# Substitutions in a nanobody against a chalcone isomerase domain-containing protein

The target was a chalcone isomerase domain-containing protein from Chromatiaceae.

Target sequence: MRRGPASQLPGLLLLVTLALAWPQSLTQAQAQEPCLKLVFNRFCLGGDSTLLLQREPPVLRQDDGERMALVYYDGSDSLYVLAWRTRIYKVVRSYRIASQLRFDELYRLLRDKYGPGEDRSRFSPAANTPGRRQIAIRRGEGQAVQAWPLAEGWRIELSWTRELGLALSYVADDLDRQQAAAMYSGF

Starting nanobody, numbered sequentially along the chain: EVQLVESGGGLVQPGGSLRLSCAASGFVFRPFAMSWVRQAPGKGLEWVAVIWGLSGLTDYVDSVKGRFTISRDNAKKSLYLQMNSLRAEDTAVYYCARDKKFVFFPKTPNSLVRGQGTLVTVSS

Modelled complex:
């Protein structure tokens, strides 16, 4: 059986069809995850860690039951993305250098953007100078913490502790409480 | 699987030196605090030293301050203990230990992981 001859293409209508197809490519449907904050222009707080894994492989991954930590670098700093049941509940920047000067610089940047922090530091009354506070931090007897409990259920913490060093944390409040409660109830 | 393998133990005279090493595998090393603990014959475990991976800070039991130095190499996933001016009371099995499972997760009971140990004997 022979097929019929090739049909001619409509010239003007084909060009219009191609132009109309462009908006569909520009508006391609993507799953929009809830995002409380786009942290460091990279990490969607409250978002889906599996989407992050597909987009940006981590340097290292640590699992602990339903929790997962993803490690990334930014220059000399380490970035930790913490997820529970695939939901990102915390992003932590660990600064390589911890000093009073660096802490004050970061505090000023955060204050200029978000206003004064809420002081949540823990020191004994005897740690009443910067030097005594640094000794207390080294011994695990004190913590410097400034917090910005922002609207829409997330917060920023600037902290200096023995365990974390100098760290900037972005926390999804409800998710952080839920993952902590789930771990506690497992005991 | 988390593994910690100690080495560098041996027999040494009082006043001598040893360097202990620990090779770690099976976990993300840097965020964990790492410790040396020891067990003298017939005694319980004694904490000796700790180093926090993120801050780089260290701490020691008073009896070893100024004589022992804990250090780590995060790229090699290795922990070290330099022991100088050794004394008879330092005789023990020394264990490399991961003090907490991960600094960002809540502490749980029995989160301490240790290796098989390396024997240090200080005698004349």
């Amino acid at each position: 059986m022979r097929r019929g001859p090739a049909s001619q293409l409509p010239g003007l209508l084909l060009l219009v069809t191609l132009a109309l197809a462009w908006p569909q490519s520009l508006t391609q449907a993507q799953a929009q995850e809830p995002c409380l904050k786009l942290v460091f222009n990279r990490f969607c707080l409250g978002g889906d860690s599996t989407l992050l894994l597909q987009r940006e492989p981590p340097v290292l991954r640590q699992d602990d039951g339903e929790r997962m930590a993803l490690v990334y670098y930014d220059g000399s700093d380490s970035l930790y993305v913490l997820a529970w049941r695939t939901r990102i509940y915390k992003v932590v920047r660990s600064y390589r250098i911890a000093s009073q000067l660096r802490f004050d610089e970061l505090y000023r940047l955060l204050r200029d953007k978000y206003g004064p922090g809420e002081d949540r530091s823990r020191f004994s009354p005897a740690a009443n100078t910067p030097g005594r506070r640094q000794i207390a931090i080294r011994r695990g007897e004190g913590q410097a913490v400034q917090a910005w409990p922002l609207a829409e259920g997330w917060r920023i913490e600037l902290s200096w502790t023995r365990e974390l060093g100098l760290a900037l944390s972005y926390v999804a409040d409800d998710l952080d409480r839920q993952q902590a409660a789930a771990m506690y109830s497992g005991f | 699987e988390v593994q910690l393998v100690e080495s560098g133990g041996g027999l040494v005279q009082p006043g001598g030196s040893l360097r202990l090493s620990c090779a770690a595998s099976g976990f993300v090393f840097r965020p964990f605090a790492m410790s040396w603990v020891r067990q003298a014959p017939g005694k319980g475990l004694e904490w000796v030293a700790v180093i926090w991976g993120l801050s780089g800070l260290t701490d020691y039991v008073d009896s070893v301050k100024g004589r022992f130095t804990i250090s780590r190499d995060n790229a090699k996933k290795s922990l070290y203990l330099q022991m100088n001016s050794l004394r008879a009371e330092d005789t023990a099995v020394y264990y490399c230990a991961r003090d907490k499972k991960f600094v960002f997760f809540p502490k749980t009971p029995n989160s301490l992981v240790r290796g098989q140990g390396t024997l240090v004997t200080v005698s004349s």

Every structure and outcome here was predicted by computer, and nothing was measured in a laboratory.

## F104->A

The first candidate trimmed F104, a binder CDR3 residue that rested against target Y80, L82, V92 and L164, to alanine. Predicted binding deteriorated versus the starting design. The complex could not be modelled reliably, but a methyl group was probably too small to cover this hydrophobic patch.

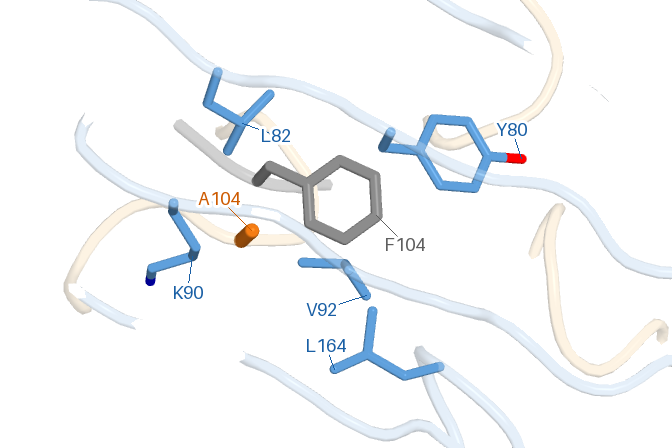
F104->A, with the old side chain gray, the new one orange, and target Y80, L82, V92 and L164 blue. These views use one predicted model apiece and draw its polar contacts as dashes; the description keeps to bonds found in a majority of the models.

## K101->V

Binder K101, also in CDR3, formed a salt bridge with target D64. With valine there, predicted affinity was lower than at the start. No dependable binding arrangement emerged, plausibly because a short, uncharged side chain could not pair with the aspartate.

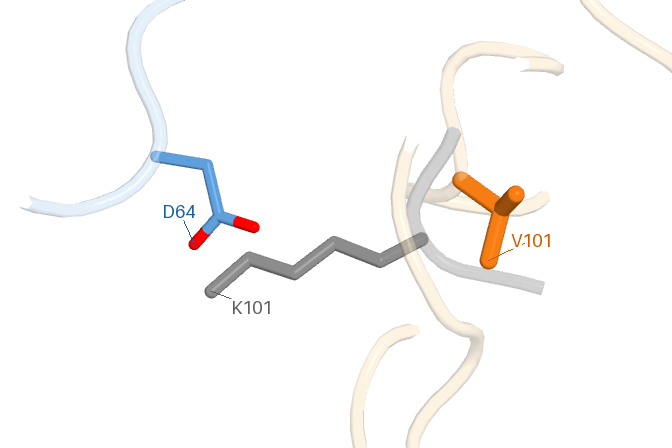
K101->V beside target D64.

## S55->N

In CDR2, binder S55 hydrogen-bonded to the backbone of target R162. When asparagine replaced it, computed binding went down, and the nanobody's placement became uncertain. Although an amide can also form hydrogen bonds, it may have been too bulky so close to the target loop.

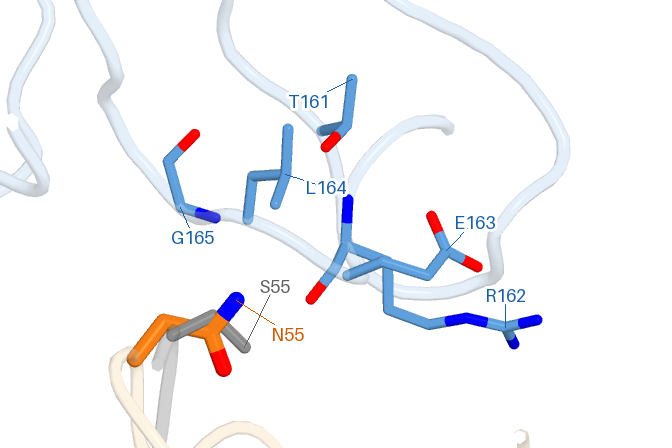
S55->N, overlaid on the earlier design's pose, near target T161 through G165.

## V28->H

This candidate put histidine in place of binder V28, a CDR1 residue touching target L60. The computed outcome was negative for binding. No trustworthy structure resulted, though a larger, more polar ring may have been a poorer partner for leucine.

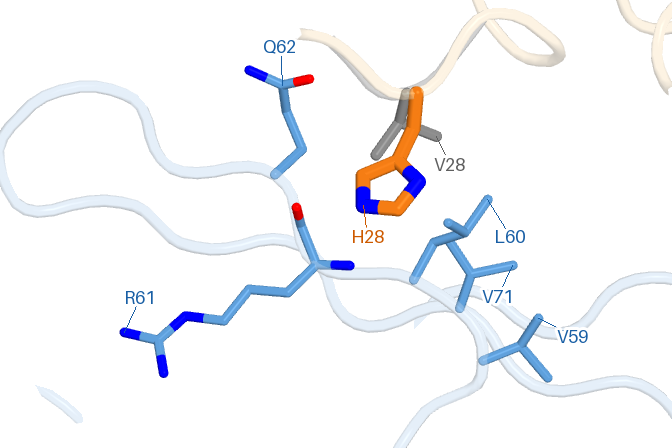
V28->H, overlaid on the earlier design's pose, near target V59, L60 and Q62.

## W52->L

Binder W52 in CDR2 lay against target R162 and E163. The leucine mutant showed diminished predicted binding, and its contacts could not be assigned with confidence. Leucine retained hydrophobic character, so the missing feature was probably the broad aromatic face, which suits packing against arginine.

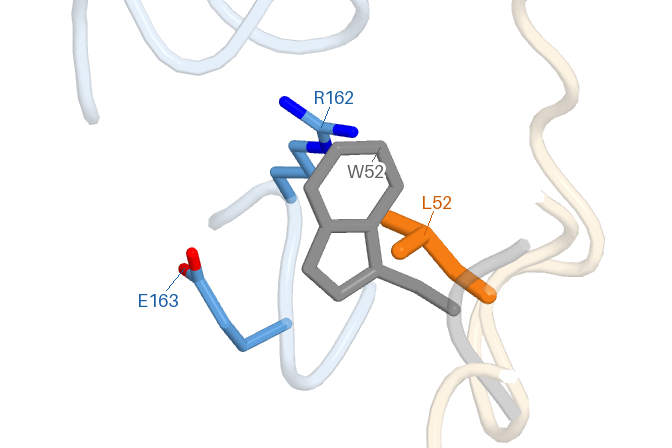
W52->L beside target R162 and E163.

## W52->E

The same tryptophan, next to target R162 and E163, was then changed to glutamate. Relative to the starting design, this seemed to disfavor complex formation in the prediction, which gave no convincing arrangement. Any attraction to R162 apparently failed to make up for the lost ring, and E163 may have repelled the new charge.

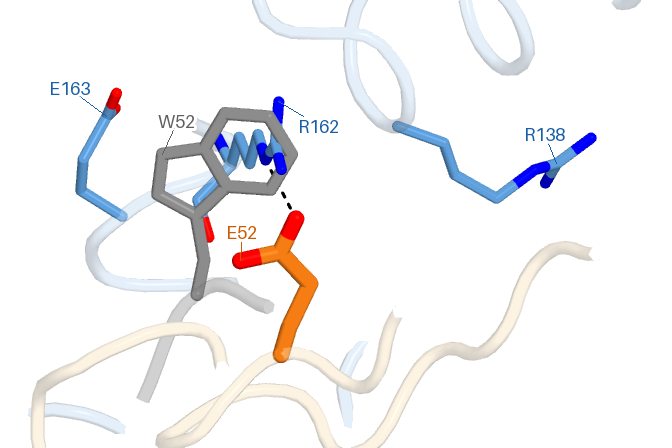
W52->E near target R138, R162 and E163.

## F104->N

Asparagine replaced binder F104 amid target Y80, L82, V92 and L164. Modelled binding weakened versus the best design so far, still the starting sequence, and the bound geometry was unclear. Together with the alanine result, this suggested that the patch needed a large nonpolar side chain.

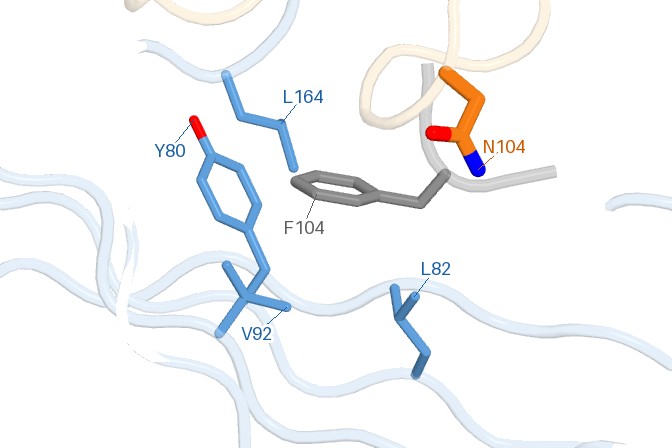
F104->N among target Y80, L82, V92 and L164.

## L54->D

Binder L54 in CDR2, which leaned on target Y80 and L164, became aspartate. Predicted affinity was far higher, and the substitution was carried forward.

D54 hydrogen-bonded to target S78 and Y80 while contacting Y80, S94 and L164. Elsewhere, binder F102 gained contact with target Y80 and binder F105 with target D63, while binder P31 lost its contact with Y80. The site was rich in hydroxyl groups, so the likely benefit was a carboxylate accepting hydrogen bonds that leucine could not.

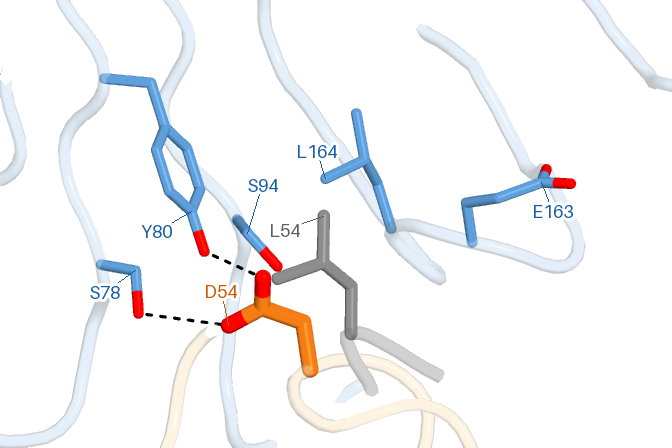
L54->D among target S78, Y80, S94 and L164.

## L57->N

Further along CDR2, binder L57 touched target R138 and R162. When asparagine was substituted in the design carrying D54, computed binding went up, and this change was kept too.

N57 stayed against R138 and made a hydrogen bond to the R162 backbone. A polar group able to engage the main chain probably suited these charged surroundings better than a hydrocarbon did.

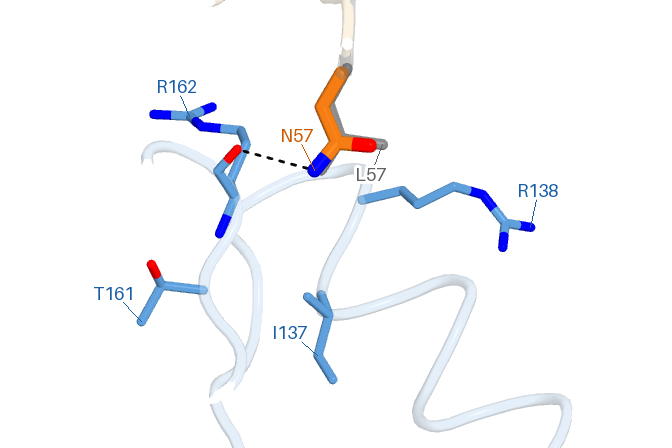
L57->N near target R138, T161 and R162.

## R30->N

In the best design so far, binder R30 in CDR1 lay against target Y73 and hydrogen-bonded to the backbone of target S76. Exchanging it for asparagine had a negative computed effect on binding. N30 only grazed Y73, although binder P31 regained contact with target Y80. The shorter side chain seemed to lack the necessary reach.

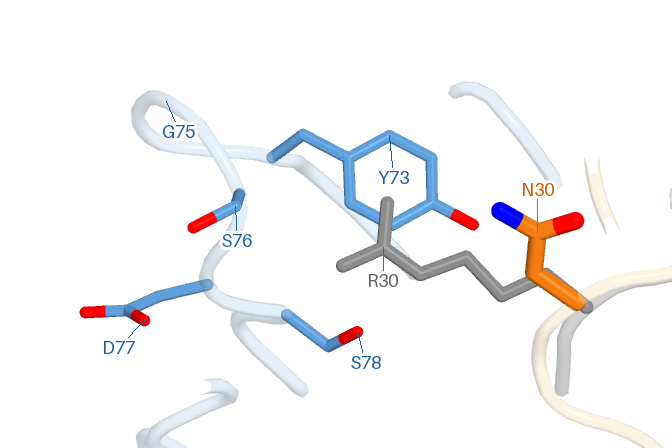
R30->N near target Y73, S76 and D77.

## R30->T

Threonine was next tried in place of binder R30, with its Y73 contact and S76 backbone bond. Predicted binding of this mutant was greatly diminished. T30 still touched target Y73 but made no hydrogen bond. Both replacements thus pointed to the value of reaching the target backbone, though the contacts did not explain why threonine cost more.

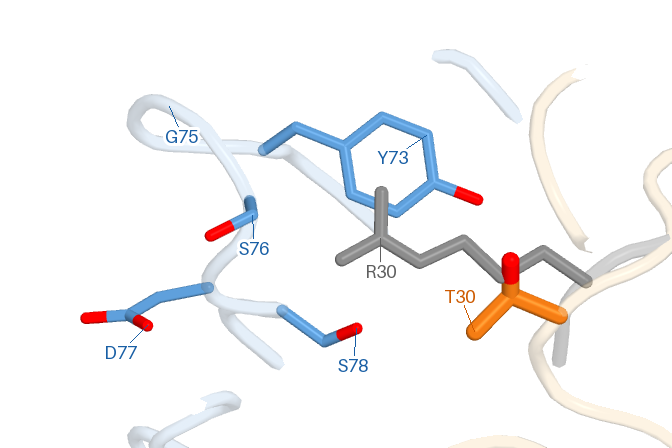
R30->T near target Y73, S76 and D77.

## F105->L

Binder F105 in CDR3 spread across target Q62, D63, D64, R67, M68 and A69. Relative to the best design so far, leucine there was predicted to disfavor complex formation. L105 retained only Q62, D64 and A69, suggesting that the flat ring was needed to span this stretch of strands.

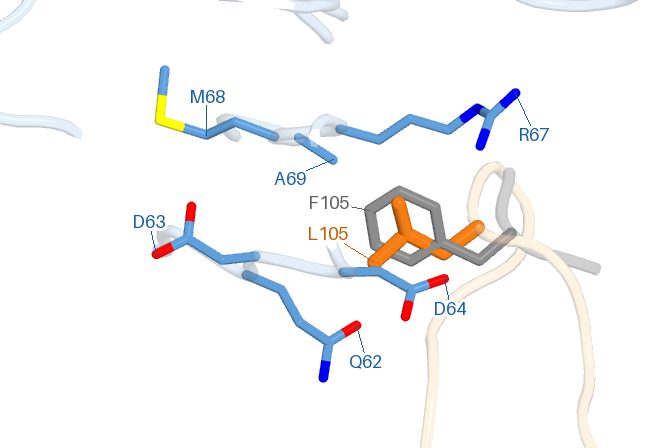
F105->L against target Q62 through D64 and R67 through A69.

## V28->N

Binder V28, by now touching both target V59 and L60, was changed to asparagine. Predicted binding deteriorated versus the best design so far.

N28 kept both contacts and added a hydrogen bond to the V59 backbone, while binder R30 gained packing against target S76 and a bond to the target D77 backbone. These gains did not explain the decline. As with histidine, placing a polar group against nonpolar neighbors may have carried a cost.

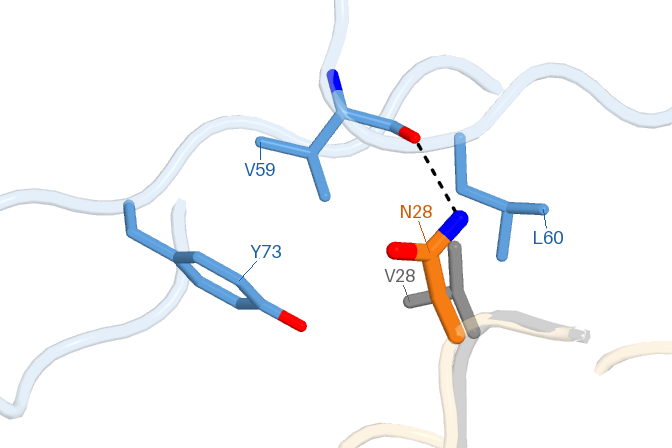
V28->N near target V59, L60 and Y73.

## S55->D

At this stage, binder S55 hydrogen-bonded to the backbones of target R162 and E163 and touched L164. The aspartate variant had far lower predicted affinity, and no reliable complex was obtained. Like asparagine, aspartate may have crowded the loop. It also lacked serine's hydrogen bond donor and probably brought unwelcome charge near target E163 and binder D54.

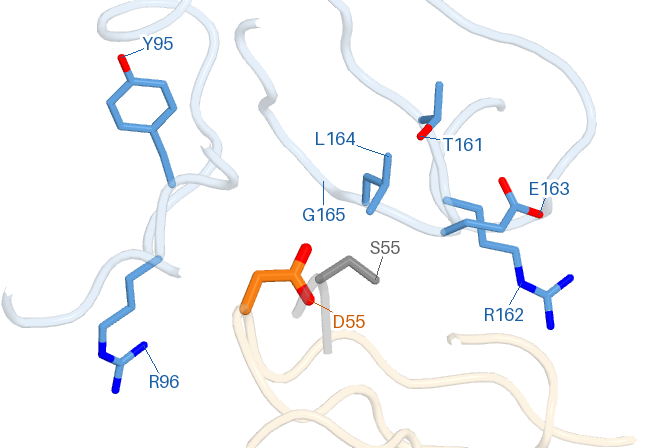
S55->D near target R162, E163 and L164.

## F102->L

Binder F102 in CDR3 contacted target L60, Q62, A69, V71 and Y80, and its backbone hydrogen-bonded to Q62. With leucine in its place, modelled binding went up, and the substitution joined D54 and N57.

L102 kept only the L60 and Q62 contacts, including the backbone bond. Binder R30 gained a bond to the target D77 backbone, binder P31 returned to target Y80, and binder F105 lost target D63. The smaller side chain may have let CDR1 settle more comfortably, though similar CDR1 contacts had also appeared in poorer candidates.

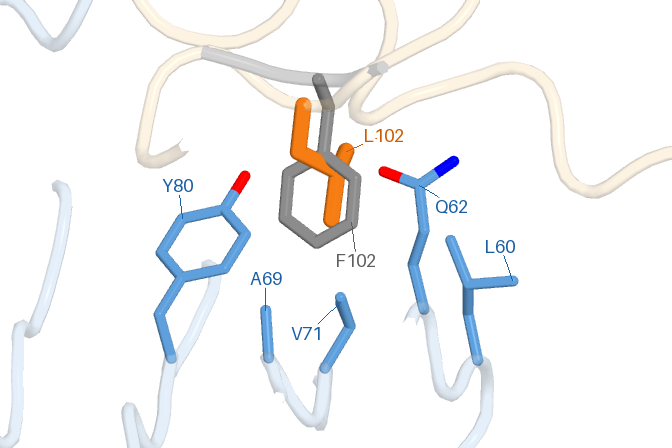
F102->L among target L60, Q62, A69, V71 and Y80.

## N57->S

Serine replaced binder N57, which touched target R138 and bonded to the R162 backbone. The computed outcome was about flat for binding, so asparagine stayed.

S57 preserved the backbone bond and rested on R162 instead of R138, while binder V103 lost contact with target L164. The shared hydrogen bond therefore seemed more important than which arginine was touched.

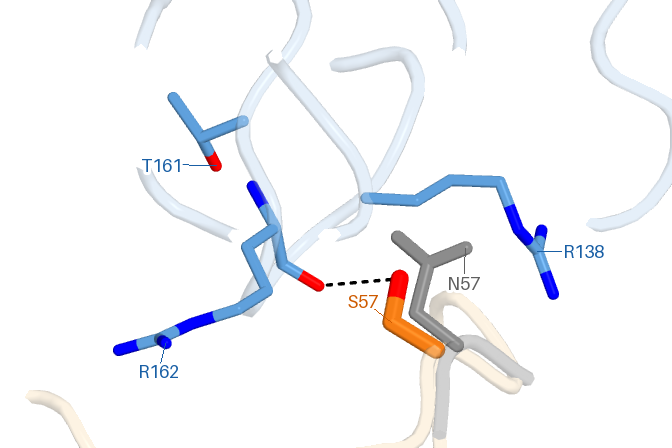
N57->S near target R138, T161 and R162.

## The design carrying L54->D/L57->N/F102->L

The best design overall was predicted to bind far better than the start, with a confidently modelled interface.

Final sequence: EVQLVESGGGLVQPGGSLRLSCAASGFVFRPFAMSWVRQAPGKGLEWVAVIWGDSGNTDYVDSVKGRFTISRDNAKKSLYLQMNSLRAEDTAVYYCARDKKLVFFPKTPNSLVRGQGTLVTVSS

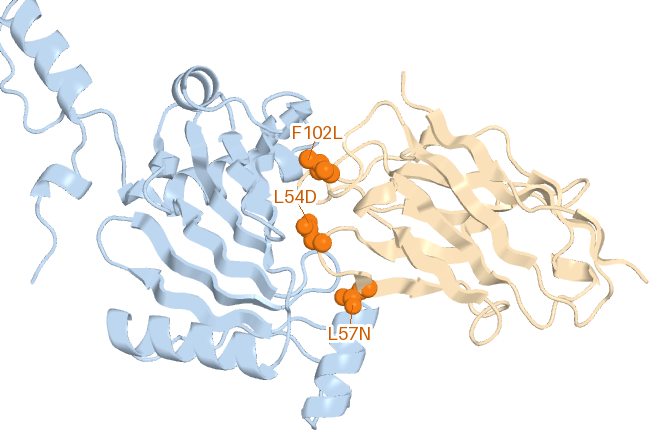
The final complex, with the target pale blue, the binder pale orange, and the L54->D/L57->N/F102->L side chains as orange spheres.

## What this target wanted from a binder

In CDR2, the predictions favored aspartate at 54 facing target S78 and Y80, the source of the largest gain. Along the target's R162 loop, they preferred tryptophan at 52, serine at 55, and a small hydrogen-bonding residue, asparagine or serine, at 57.

In CDR3, they favored lysine at 101 opposite target D64, leucine over phenylalanine at 102, and phenylalanine at both 104 and 105, covering the target patches around L82 and A69. In CDR1, they preferred nonpolar valine at 28 beside target L60 and a long arginine at 30 to reach the target backbone.

The predictions argued against giving up the aromatic rings at binder positions 52, 104 and 105, removing the charge at 101, shortening 30, placing polar residues at 28, or enlarging 55, especially with an acidic side chain.